# An Antibody Fv Against the Bacterial UPF0235 Protein AVO34_02245

Target, UPF0235 protein AVO34_02245: MADARDGLVTERRLILRHENTMLIKVKVFPQAGQEQIIKKGENSFEVWVKERPIQGQANRAVAKVLAEYFKIPVGNIKLVKGFKQRNKVFEAMVKGQSLK

Starting antibody Fv, heavy and light chains, each numbered sequentially: VH: QVQLVQSGAEVKKPGASVKVSCKASGYTFLVYFISWVRQAPGQGIEWMGWIDNEFGLTNYAQKVQGRVTMTTDRSTSTAYMDLRSLRSDDTAVYYCARQQLVIINGKQFLEGMDVWGQGTTVTVSS VL: DVVMTQSPLSLPVTLGQPASISCRSSQSLLYSDGENYLNWFQQRPGQSPRRLIYKSSTRSSGVPDRFSGSGSGTDFTLKISRVEAEDVGFYYCMQDFEEPLTFGGGTKVEIK

The two are predicted to dock like this:
Amino acid sequence: MADARDGLVTERRLILRHENTMLIKVKVFPQAGQEQIIKKGENSFEVWVKERPIQGQANRAVAKVLAEYFKIPVGNIKLVKGFKQRNKVFEAMVKGQSLK
Amino acid sequence: QVQLVQSGAEVKKPGASVKVSCKASGYTFLVYFISWVRQAPGQGIEWMGWIDNEFGLTNYAQKVQGRVTMTTDRSTSTAYMDLRSLRSDDTAVYYCARQQLVIINGKQFLEGMDVWGQGTTVTVSS
Amino acid sequence: DVVMTQSPLSLPVTLGQPASISCRSSQSLLYSDGENYLNWFQQRPGQSPRRLIYKSSTRSSGVPDRFSGSGSGTDFTLKISRVEAEDVGFYYCMQDFEEPLTFGGGTKVEIK
Repeated sequence: MADARDGLVTERRLILRHENTMLIKVKVFPQAGQEQIIKKGENSFEVWVKERPIQGQANRAVAKVLAEYFKIPVGNIKLVKGFKQRNKVFEAMVKGQSLK
Repeated sequence: QVQLVQSGAEVKKPGASVKVSCKASGYTFLVYFISWVRQAPGQGIEWMGWIDNEFGLTNYAQKVQGRVTMTTDRSTSTAYMDLRSLRSDDTAVYYCARQQLVIINGKQFLEGMDVWGQGTTVTVSS
Repeated sequence: DVVMTQSPLSLPVTLGQPASISCRSSQSLLYSDGENYLNWFQQRPGQSPRRLIYKSSTRSSGVPDRFSGSGSGTDFTLKISRVEAEDVGFYYCMQDFEEPLTFGGGTKVEIK
């Protein structure tokens, strides 16, 4: 059953599912002395993590750093490309939040 | 080459508003934040807040919270500071300066202020 | 808010002689990365501020080596090894450790 409110709900669900999703390009520097992130361009970052380039460890550390940067839960950050590479792409669900 | 160019001097009456512009050139506007500061005649420098040029996120100093709005126009690489309900003690030179957000070991830092606008004198008098 | 206290307020100096400006913060500016988040700015008469020093001791690009910064934690010093006529103006420290960003009250350097 799809009434006018169903159509509006479908639009809201579509907006909710796809709104504020972005791809983030990251160059990763593992085994760093400090954990660090700096923006290098539009949705493009350099990230230093202390963890070794053992993919599970470094990948989780980078996701945490990105979550802190965007002030969102780490579960909203997913690695989607470059699992075994220094140049990675993450997907972030950023729901219009303030950096405050 | 890298520069911030601000709008010209303004003379306002108490209760009015002023909107100062800050146009960036020579670097990638979206990578940096813009901070706004002011300096009253014969006084020190007071930070007013920043804007994230990419996402439009802002943080305002408590003293001006509720009276200031900072915005950007990405298509012109320009930041704006709108100060409302002007008072005589808002008379100052207003500066924009760029900063870069860096997070180190989980703490945010706004590093930089390496490039400043030339300043915009705002005079509030009855 | 982090309070930044500069001394002296006025510093008359002789050309060619050293000058020293003190800045104190109400809390430590030293972070776990080993850096102090303290900056020094010069403001010549009628001009906007120009950054001289960042991270307490690193000179900005194009700043003469007669300018040096030192100190850690809560106590910081800007030194000019040999004052030149172009060094006249106001000098400000600023902390970028915590928001709101806060400046010292300034030190006026003038030739006596």

Every structure and every verdict on binding given here was inferred by computation from predicted models, and nothing was measured.

1. The first variant carried a single replacement in the heavy chain, Phe55Tyr, in the second CDR loop (CDR-H2). In the starting design, heavy Phe55 made only slight contact with target Lys39. Predicted binding by the Phe55Tyr variant surpassed that of the running best, and Tyr55 was carried forward. The new side chain lay against target Met22 and Phe70 and formed a hydrogen bond with target Asn43, while light Asp33 lost its packing on target Gln34. The likely reason is that tyrosine keeps the aromatic ring and adds a hydroxyl group that can satisfy a polar neighbor.

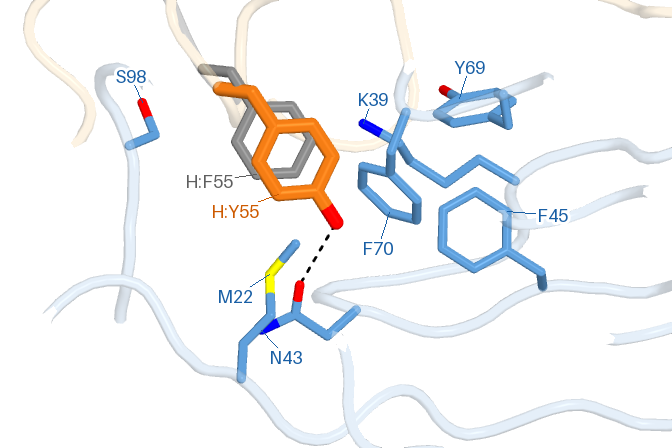
Heavy Phe55Tyr near target Met22, Asn43 and Phe70, with the old side chain in gray, the new one in orange and the target's residues in blue. Only one of the repeated predictions is pictured each time, with dashes for its possible hydrogen bonds; the discussion ignores those that don't recur across predictions.

2. The next variant combined heavy Glu54Arg, also in CDR-H2, with light Asp33Gln in CDR-L1. Heavy Glu54 formed a salt bridge with target Lys39, and its side chain was hydrogen-bonded to the backbone of target Asn43. It also packed on target Glu42, a residue of like charge. Light Asp33 made only marginal contact with target Gln34. Seemingly, the Glu54Arg + Asp33Gln variant's affinity for the target, compared with that of the running best, was lower, so neither replacement was kept. Arg54 retained only the packing on Glu42, and light Gln33 had no steady contact. Heavy Asp52 and Tyr55 gained contacts with target Tyr69, and Tyr55 also bonded to the backbone of Glu42, but heavy Gln100 lost its packing on target Ile38. A plausible cause is that arginine replaced an attraction to Lys39 with a repulsion, though the two replacements were not tested apart.

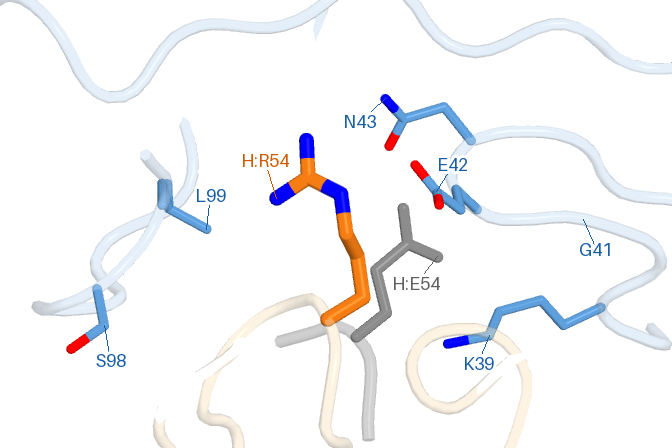
Heavy Glu54Arg near target Lys39, Glu42 and Asn43.

3. Four heavy-chain replacements were then made together: Val31Thr + Leu57Gln + Val102Thr + Ile104Phe. Val31, in CDR-H1, packed on target Gly41. In CDR-H3, Val102 packed on target Gln36 and Ile38, and Ile104 on Gln36. Leu57, in CDR-H2, had no steady contact. The four replacements, when placed in the running best, shifted predicted binding strongly and unfavorably, and all were dropped. The model gave no reliable placement of this variant on the target, so its new contacts cannot be read. Three of the four exchanged an oily side chain for a polar one, which may have weakened packing, but the share of each is unknown.

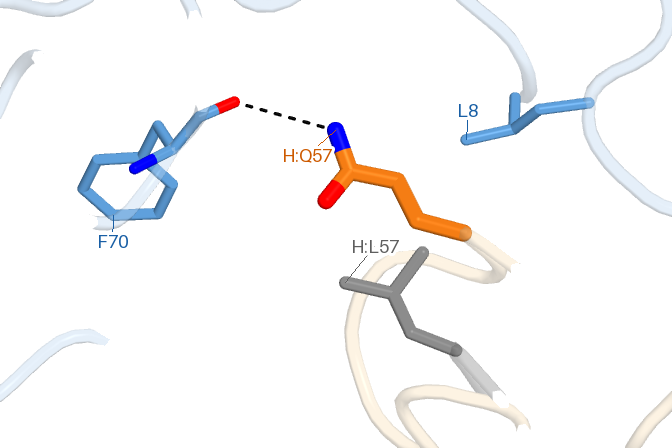
Heavy Leu57Gln near target Leu8 and Phe70.

4. This variant joined three heavy-chain replacements, Asp52Glu + Gly56His + Gly106Asp. Asp52 held a salt bridge with target Lys39, Gly56 had no steady contact, and Gly106, in CDR-H3, only grazed target Glu35 and Glu68. With all three in the binder, predicted affinity for the target fell, and the running best stood unchanged. Glu52 preserved the salt bridge with Lys39, and His56 packed on target Lys100. Asp106 gained a salt bridge with target Lys64 but sat close to Glu35 and Glu68, while heavy Tyr55 gained packing on Tyr69 and heavy Gln100 again lost Ile38. Repulsion between Asp106 and the two target glutamates is a reasonable suspect, not an isolated one.

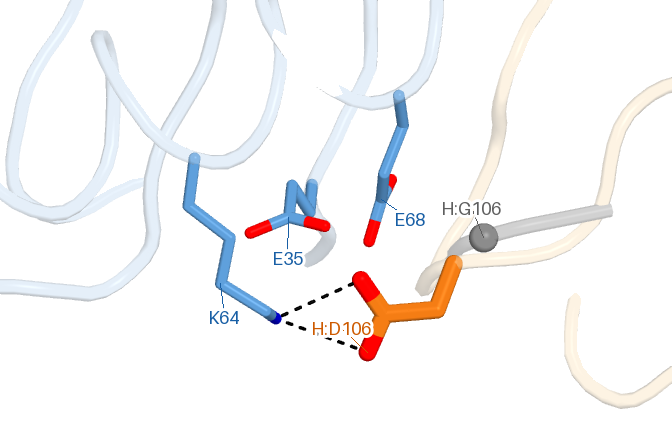
Heavy Gly106Asp near target Glu35, Lys64 and Glu68.

5. Heavy Asp52Glu returned here, joined by heavy Ile103Leu and light Glu98Gln. Asp52 again bridged to target Lys39. Ile103, in CDR-H3, paired backbone to backbone with target Ile37 and packed on Ile37 and Tyr69. Light Glu98, in CDR-L3, had no steady contact. Next to the running best, the Asp52Glu + Ile103Leu + Glu98Gln variant was predicted to bind the target worse, and it was set aside. Glu52 kept its salt bridge, light Gln98 still touched nothing steadily, and heavy Glu54 gained packing on Lys39. Leu103 kept the backbone pairing and the contact with Ile37 but packed on target Glu68 instead of Tyr69. Exchanging an aromatic neighbor for a charged one may suit an oily side chain poorly, although the replacements came as a group.

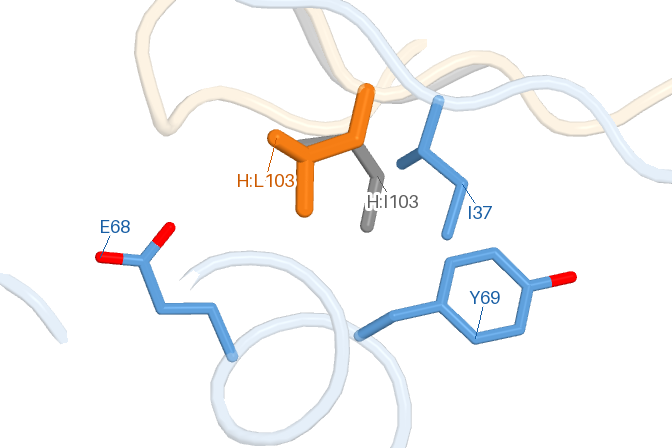
Heavy Ile103Leu near target Ile37, Glu68 and Tyr69, with the old binder laid onto the new pose.

6. A single replacement followed, heavy Gly106Ser, at the position where glycine only grazed target Glu35 and Glu68. Predicted binding by the Gly106Ser variant resembled that of the running best, which therefore kept Gly106. Ser106 formed a hydrogen bond with Glu68, and the binder's pose shifted somewhat. The contacts do not explain why the added bond brought no predicted gain.

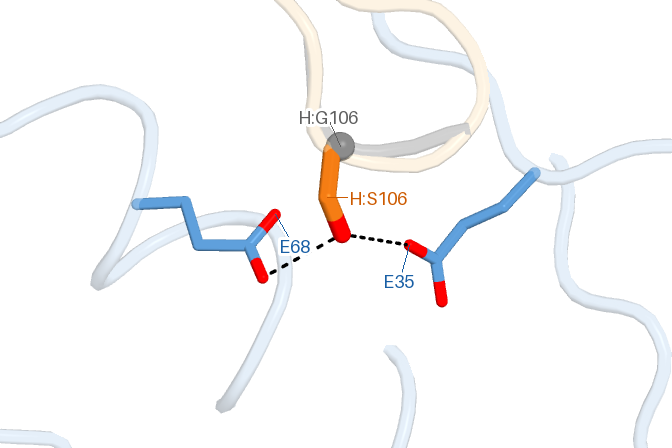
Heavy Gly106Ser near target Glu35 and Glu68, with the old binder laid onto the new pose.

7. Two CDR-H2 replacements were paired, heavy Glu54Gln + Thr58Lys. Glu54 had its salt bridge with target Lys39, its bond to the backbone of Asn43 and its uneasy closeness to Glu42; Thr58 had no steady contact. Seemingly, the Glu54Gln + Thr58Lys variant's affinity for the target, compared with that of the running best, was higher, and both replacements were carried forward. Gln54 formed hydrogen bonds with Lys39 and Asn43 and still packed on Glu42, while Lys58 came only marginally near target Leu99 and Lys100. Heavy Tyr55 gained packing on Lys39, and heavy Asp52 lost its salt bridge there. Glutamine is polar enough to keep the main partners of Glu54 without its charge, but the contacts do not show where the gain arose.

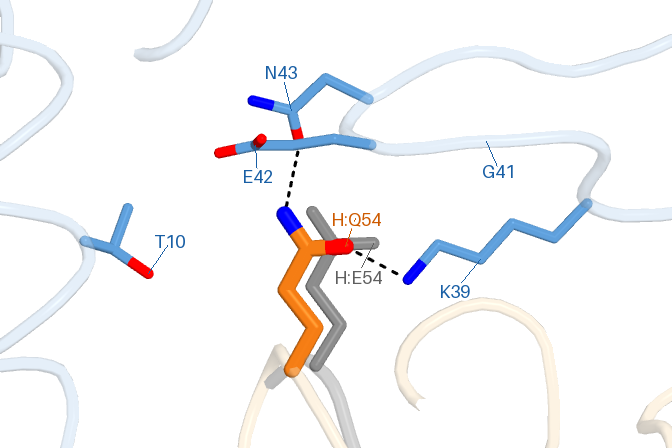
Heavy Glu54Gln near target Lys39, Glu42 and Asn43, with the old binder laid onto the new pose.

8. Heavy Leu57Phe + Gly106Ser were combined with light Ser32Thr. Leu57 now packed on target Leu99, Gly106 grazed Glu35 and Glu68, and light Ser32, in CDR-L1, had no steady contact. The three replacements, when placed in the running best, favorably shifted predicted binding to the target, and all were carried forward. Phe57 packed on target Phe70, Ser106 bonded to Glu68, and light Thr32 came only slightly near Gln34. Heavy Ile103 lost its packing on Glu68, and heavy Gln108 its hydrogen bond to target Lys71. An aromatic ring meeting Phe70 is a likely contributor, but Leu57Phe was never tested alone.

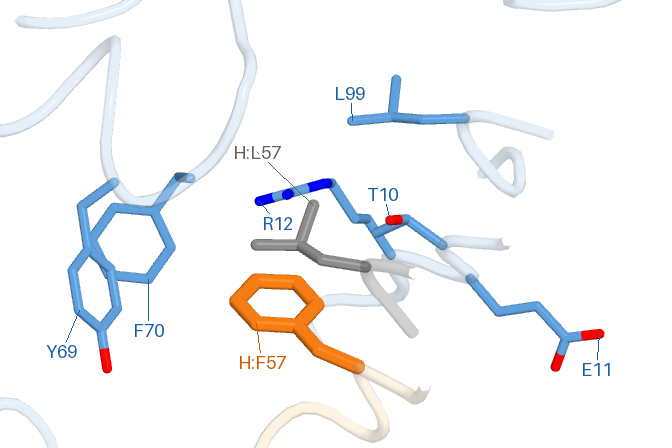
Heavy Leu57Phe near target Phe70 and Leu99.

9. Here heavy Leu30Phe + Tyr55Arg + Ser106Gly were joined by light Asp33Ser. The backbone of Leu30, in CDR-H1, was bonded to target Lys39, and its side chain packed on Glu42. Tyr55 by now packed on target Met22, Lys39, Phe45, Tyr69 and Phe70 and was bonded to Asn43. Ser106 was bonded to Glu68, and light Asp33 packed on Gln34. With these four in the binder, predicted affinity for the target fell steeply, and none was kept. Phe30 retained both contacts of Leu30, Gly106 grazed Glu35, and light Ser33 grazed Gln34. Arg55 touched only Tyr69, by packing and by a side-chain bond to its backbone. The pose shifted: heavy Val31 and Gln54 gained contacts around Lys39 and Glu42, but heavy Phe57 lost Phe70. A charged, nonaromatic side chain probably suits this largely oily patch badly, though the group was not taken apart.

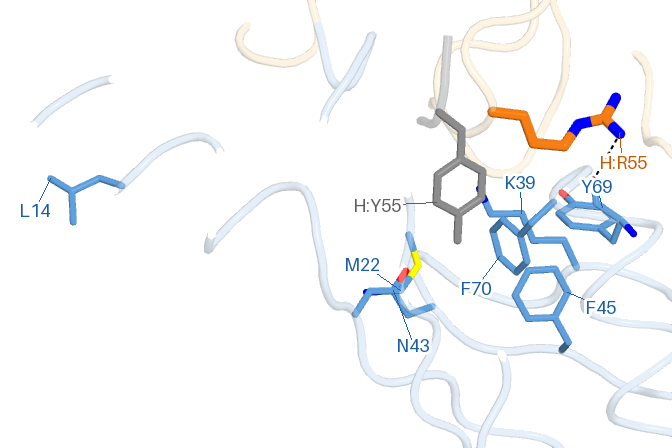
Heavy Tyr55Arg near target Met22, Asn43, Phe45, Tyr69 and Phe70.

10. Heavy Ile104Lys was tried alone, in CDR-H3, where Ile104 packed on target Gln36. Next to the running best, the Ile104Lys variant was predicted to bind the target equally well, and Ile104 remained. Lys104 packed on both Gln34 and Gln36, and heavy Asn105 gained packing on Gln34. Neutral, polar glutamines can plausibly accept either an oily side chain or a long charged one.

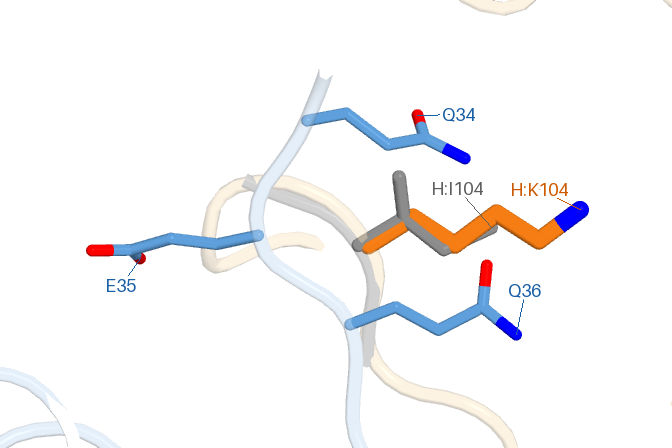
Heavy Ile104Lys near target Gln34 and Gln36.

11. Four heavy-chain replacements came together: Tyr55Phe + Gln100Arg + Ile103Arg + Ser106Gly. Tyr55 held its broad contacts and its bond to target Asn43. Gln100 packed on Ile38, with its side chain bonded to the backbone of Lys39. Ile103 paired with Ile37 and packed on Tyr69, and Ser106 was bonded to Glu68. Predicted binding by this variant fell far short of that of the running best, which was left as it was. No trustworthy pose emerged, so the new contacts are unknown. Arg103 would have placed a charge where an oily side chain had met Ile37 and Tyr69, a plausible but unisolated cause.

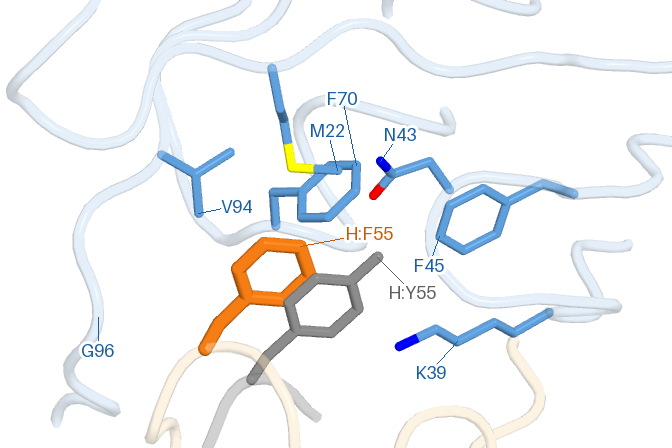
Heavy Tyr55Phe near target Met22, Asn43, Phe45 and Phe70.

12. Light Asp33Ser was now tested alone, at the CDR-L1 position that packed on target Gln34. Seemingly, the Asp33Ser variant's affinity for the target, compared with that of the running best, was about the same, and Asp33 stayed. Ser33 made only slight contact with Gln34. The smaller side chain reaches less of the target, which suggests that this contact contributes little.

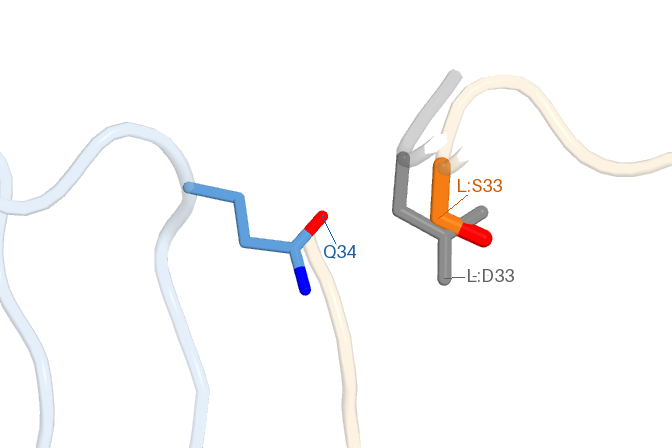
Light Asp33Ser near target Gln34.

13. Heavy Leu101Arg was another single replacement, in CDR-H3, where Leu101 packed on target Tyr69. Leu101Arg, when placed in the running best, left predicted binding to the target about where it was, and Leu101 was retained. Arg101 still packed on Tyr69 and added a side-chain hydrogen bond to its backbone, while heavy Phe57 gained packing on Lys71. Arginine's long side chain can pack as well as bond, which may be why the exchange was tolerated.

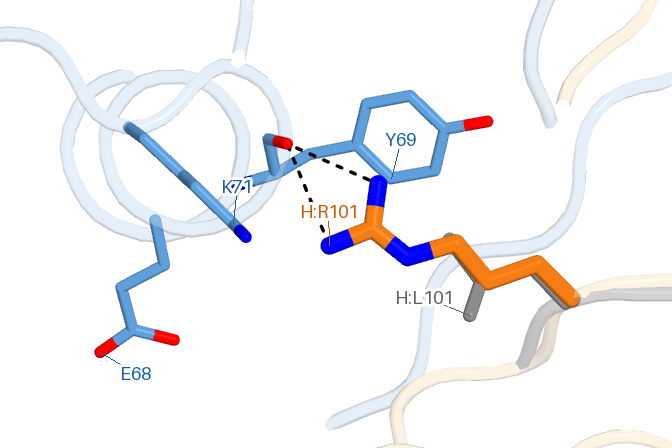
Heavy Leu101Arg near target Glu68, Tyr69 and Lys71.

14. Three CDR-H2 replacements were grouped, heavy Asn53Pro + Tyr55Phe + Phe57Leu. Asn53 had no steady contact, Tyr55 had its broad packing and its bond to target Asn43, and Phe57 packed on Phe70. With all three in the binder, predicted affinity for the target fell, and none was carried forward. Pro53 touched nothing steadily, Phe55 packed only on Phe70 and Leu99, and Leu57 packed on Leu99. Heavy Gln54 gained a side-chain bond to the backbone of Glu42. Phenylalanine lacks the hydroxyl needed for the bond to Asn43, which may account for part of the loss.

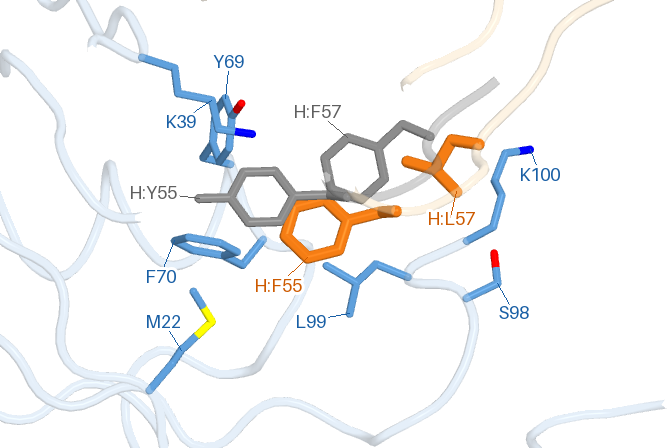
Heavy Tyr55Phe and Phe57Leu near target Met22, Phe70 and Leu99.

15. The next variant joined heavy Phe33Val, in CDR-H1, to three CDR-H2 replacements, Asp52Glu + Asn53Pro + Gln54Glu. Phe33 and Asn53 had no steady contact, and Asp52 only grazed target Lys39. Gln54 was bonded to Lys39 and Asn43 and packed on Glu42. Next to the running best, this four-replacement variant was predicted to bind the target better, and all four were carried forward. Val33 and Pro53 still made no steady contact, and Glu52 only grazed Lys39. Glu54 formed a salt bridge with Lys39, bonded to the backbone of Asn43 and packed on both Lys39 and Glu42, despite sharing Glu42's charge. Heavy Val31 lost its packing on Gly41. The regained attraction between opposite charges at Lys39 may have helped, but no single replacement can be credited.

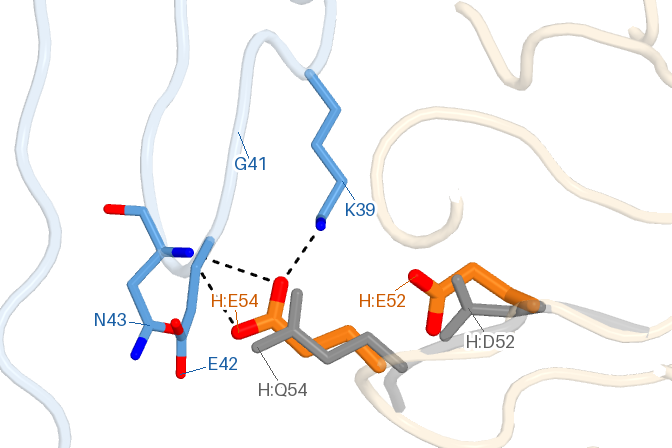
Heavy Gln54Glu and Asp52Glu near target Lys39, Glu42 and Asn43.

This variant was the overall best, with predicted binding far better than that of the starting design.

Final antibody Fv, heavy and light chains: VH: QVQLVQSGAEVKKPGASVKVSCKASGYTFLVYVISWVRQAPGQGIEWMGWIEPEYGFKNYAQKVQGRVTMTTDRSTSTAYMDLRSLRSDDTAVYYCARQQLVIINSKQFLEGMDVWGQGTTVTVSS VL: DVVMTQSPLSLPVTLGQPASISCRSSQSLLYTDGENYLNWFQQRPGQSPRRLIYKSSTRSSGVPDRFSGSGSGTDFTLKISRVEAEDVGFYYCMQDFEEPLTFGGGTKVEIK

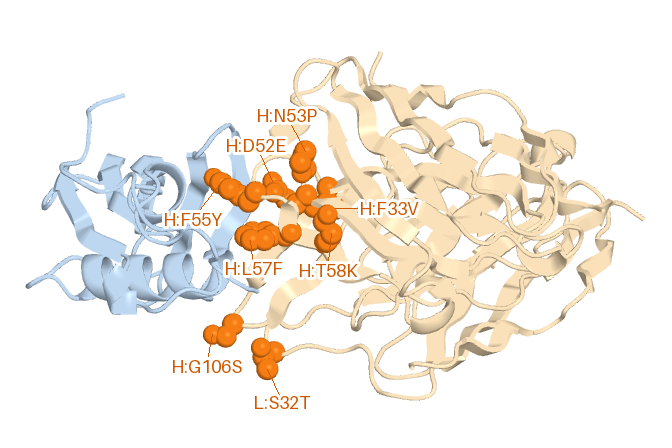
The whole final complex, with the target in pale blue, the binder in pale orange and the side chains that differ from the start as orange spheres.

What this target wants, so far as the predictions show, is a heavy chain that does most of the work. Position 55 of CDR-H2 is the clearest case: tyrosine is favored, since it pairs an aromatic ring for Met22, Phe45, Tyr69 and Phe70 with a hydroxyl for Asn43. Phenylalanine was weaker there when compared directly, and arginine appeared only in a variant that failed badly. Position 57 seems to favor a large aromatic side chain near Phe70, though it was always changed in company.

Position 54 should carry a side chain able to engage Lys39 and Asn43. Both glutamate and glutamine appeared in improved variants, whereas arginine appeared in a weaker one. In CDR-H3, isoleucine at 103 is the safest choice beside Ile37 and Tyr69, since leucine and arginine occurred only in losing groups. Position 106 accepts glycine or serine, while aspartate there risks repulsion from Glu35 and Glu68.

Other positions are more forgiving. Heavy 101 tolerated leucine or arginine, heavy 104 isoleucine or lysine, and light 33 aspartate or serine, each with little predicted change. The predictions therefore favor protecting the aromatic and oily contacts of CDR-H2 and CDR-H3, placing negative or neutral polar groups near Lys39, and keeping added negative charge away from Glu35 and Glu68.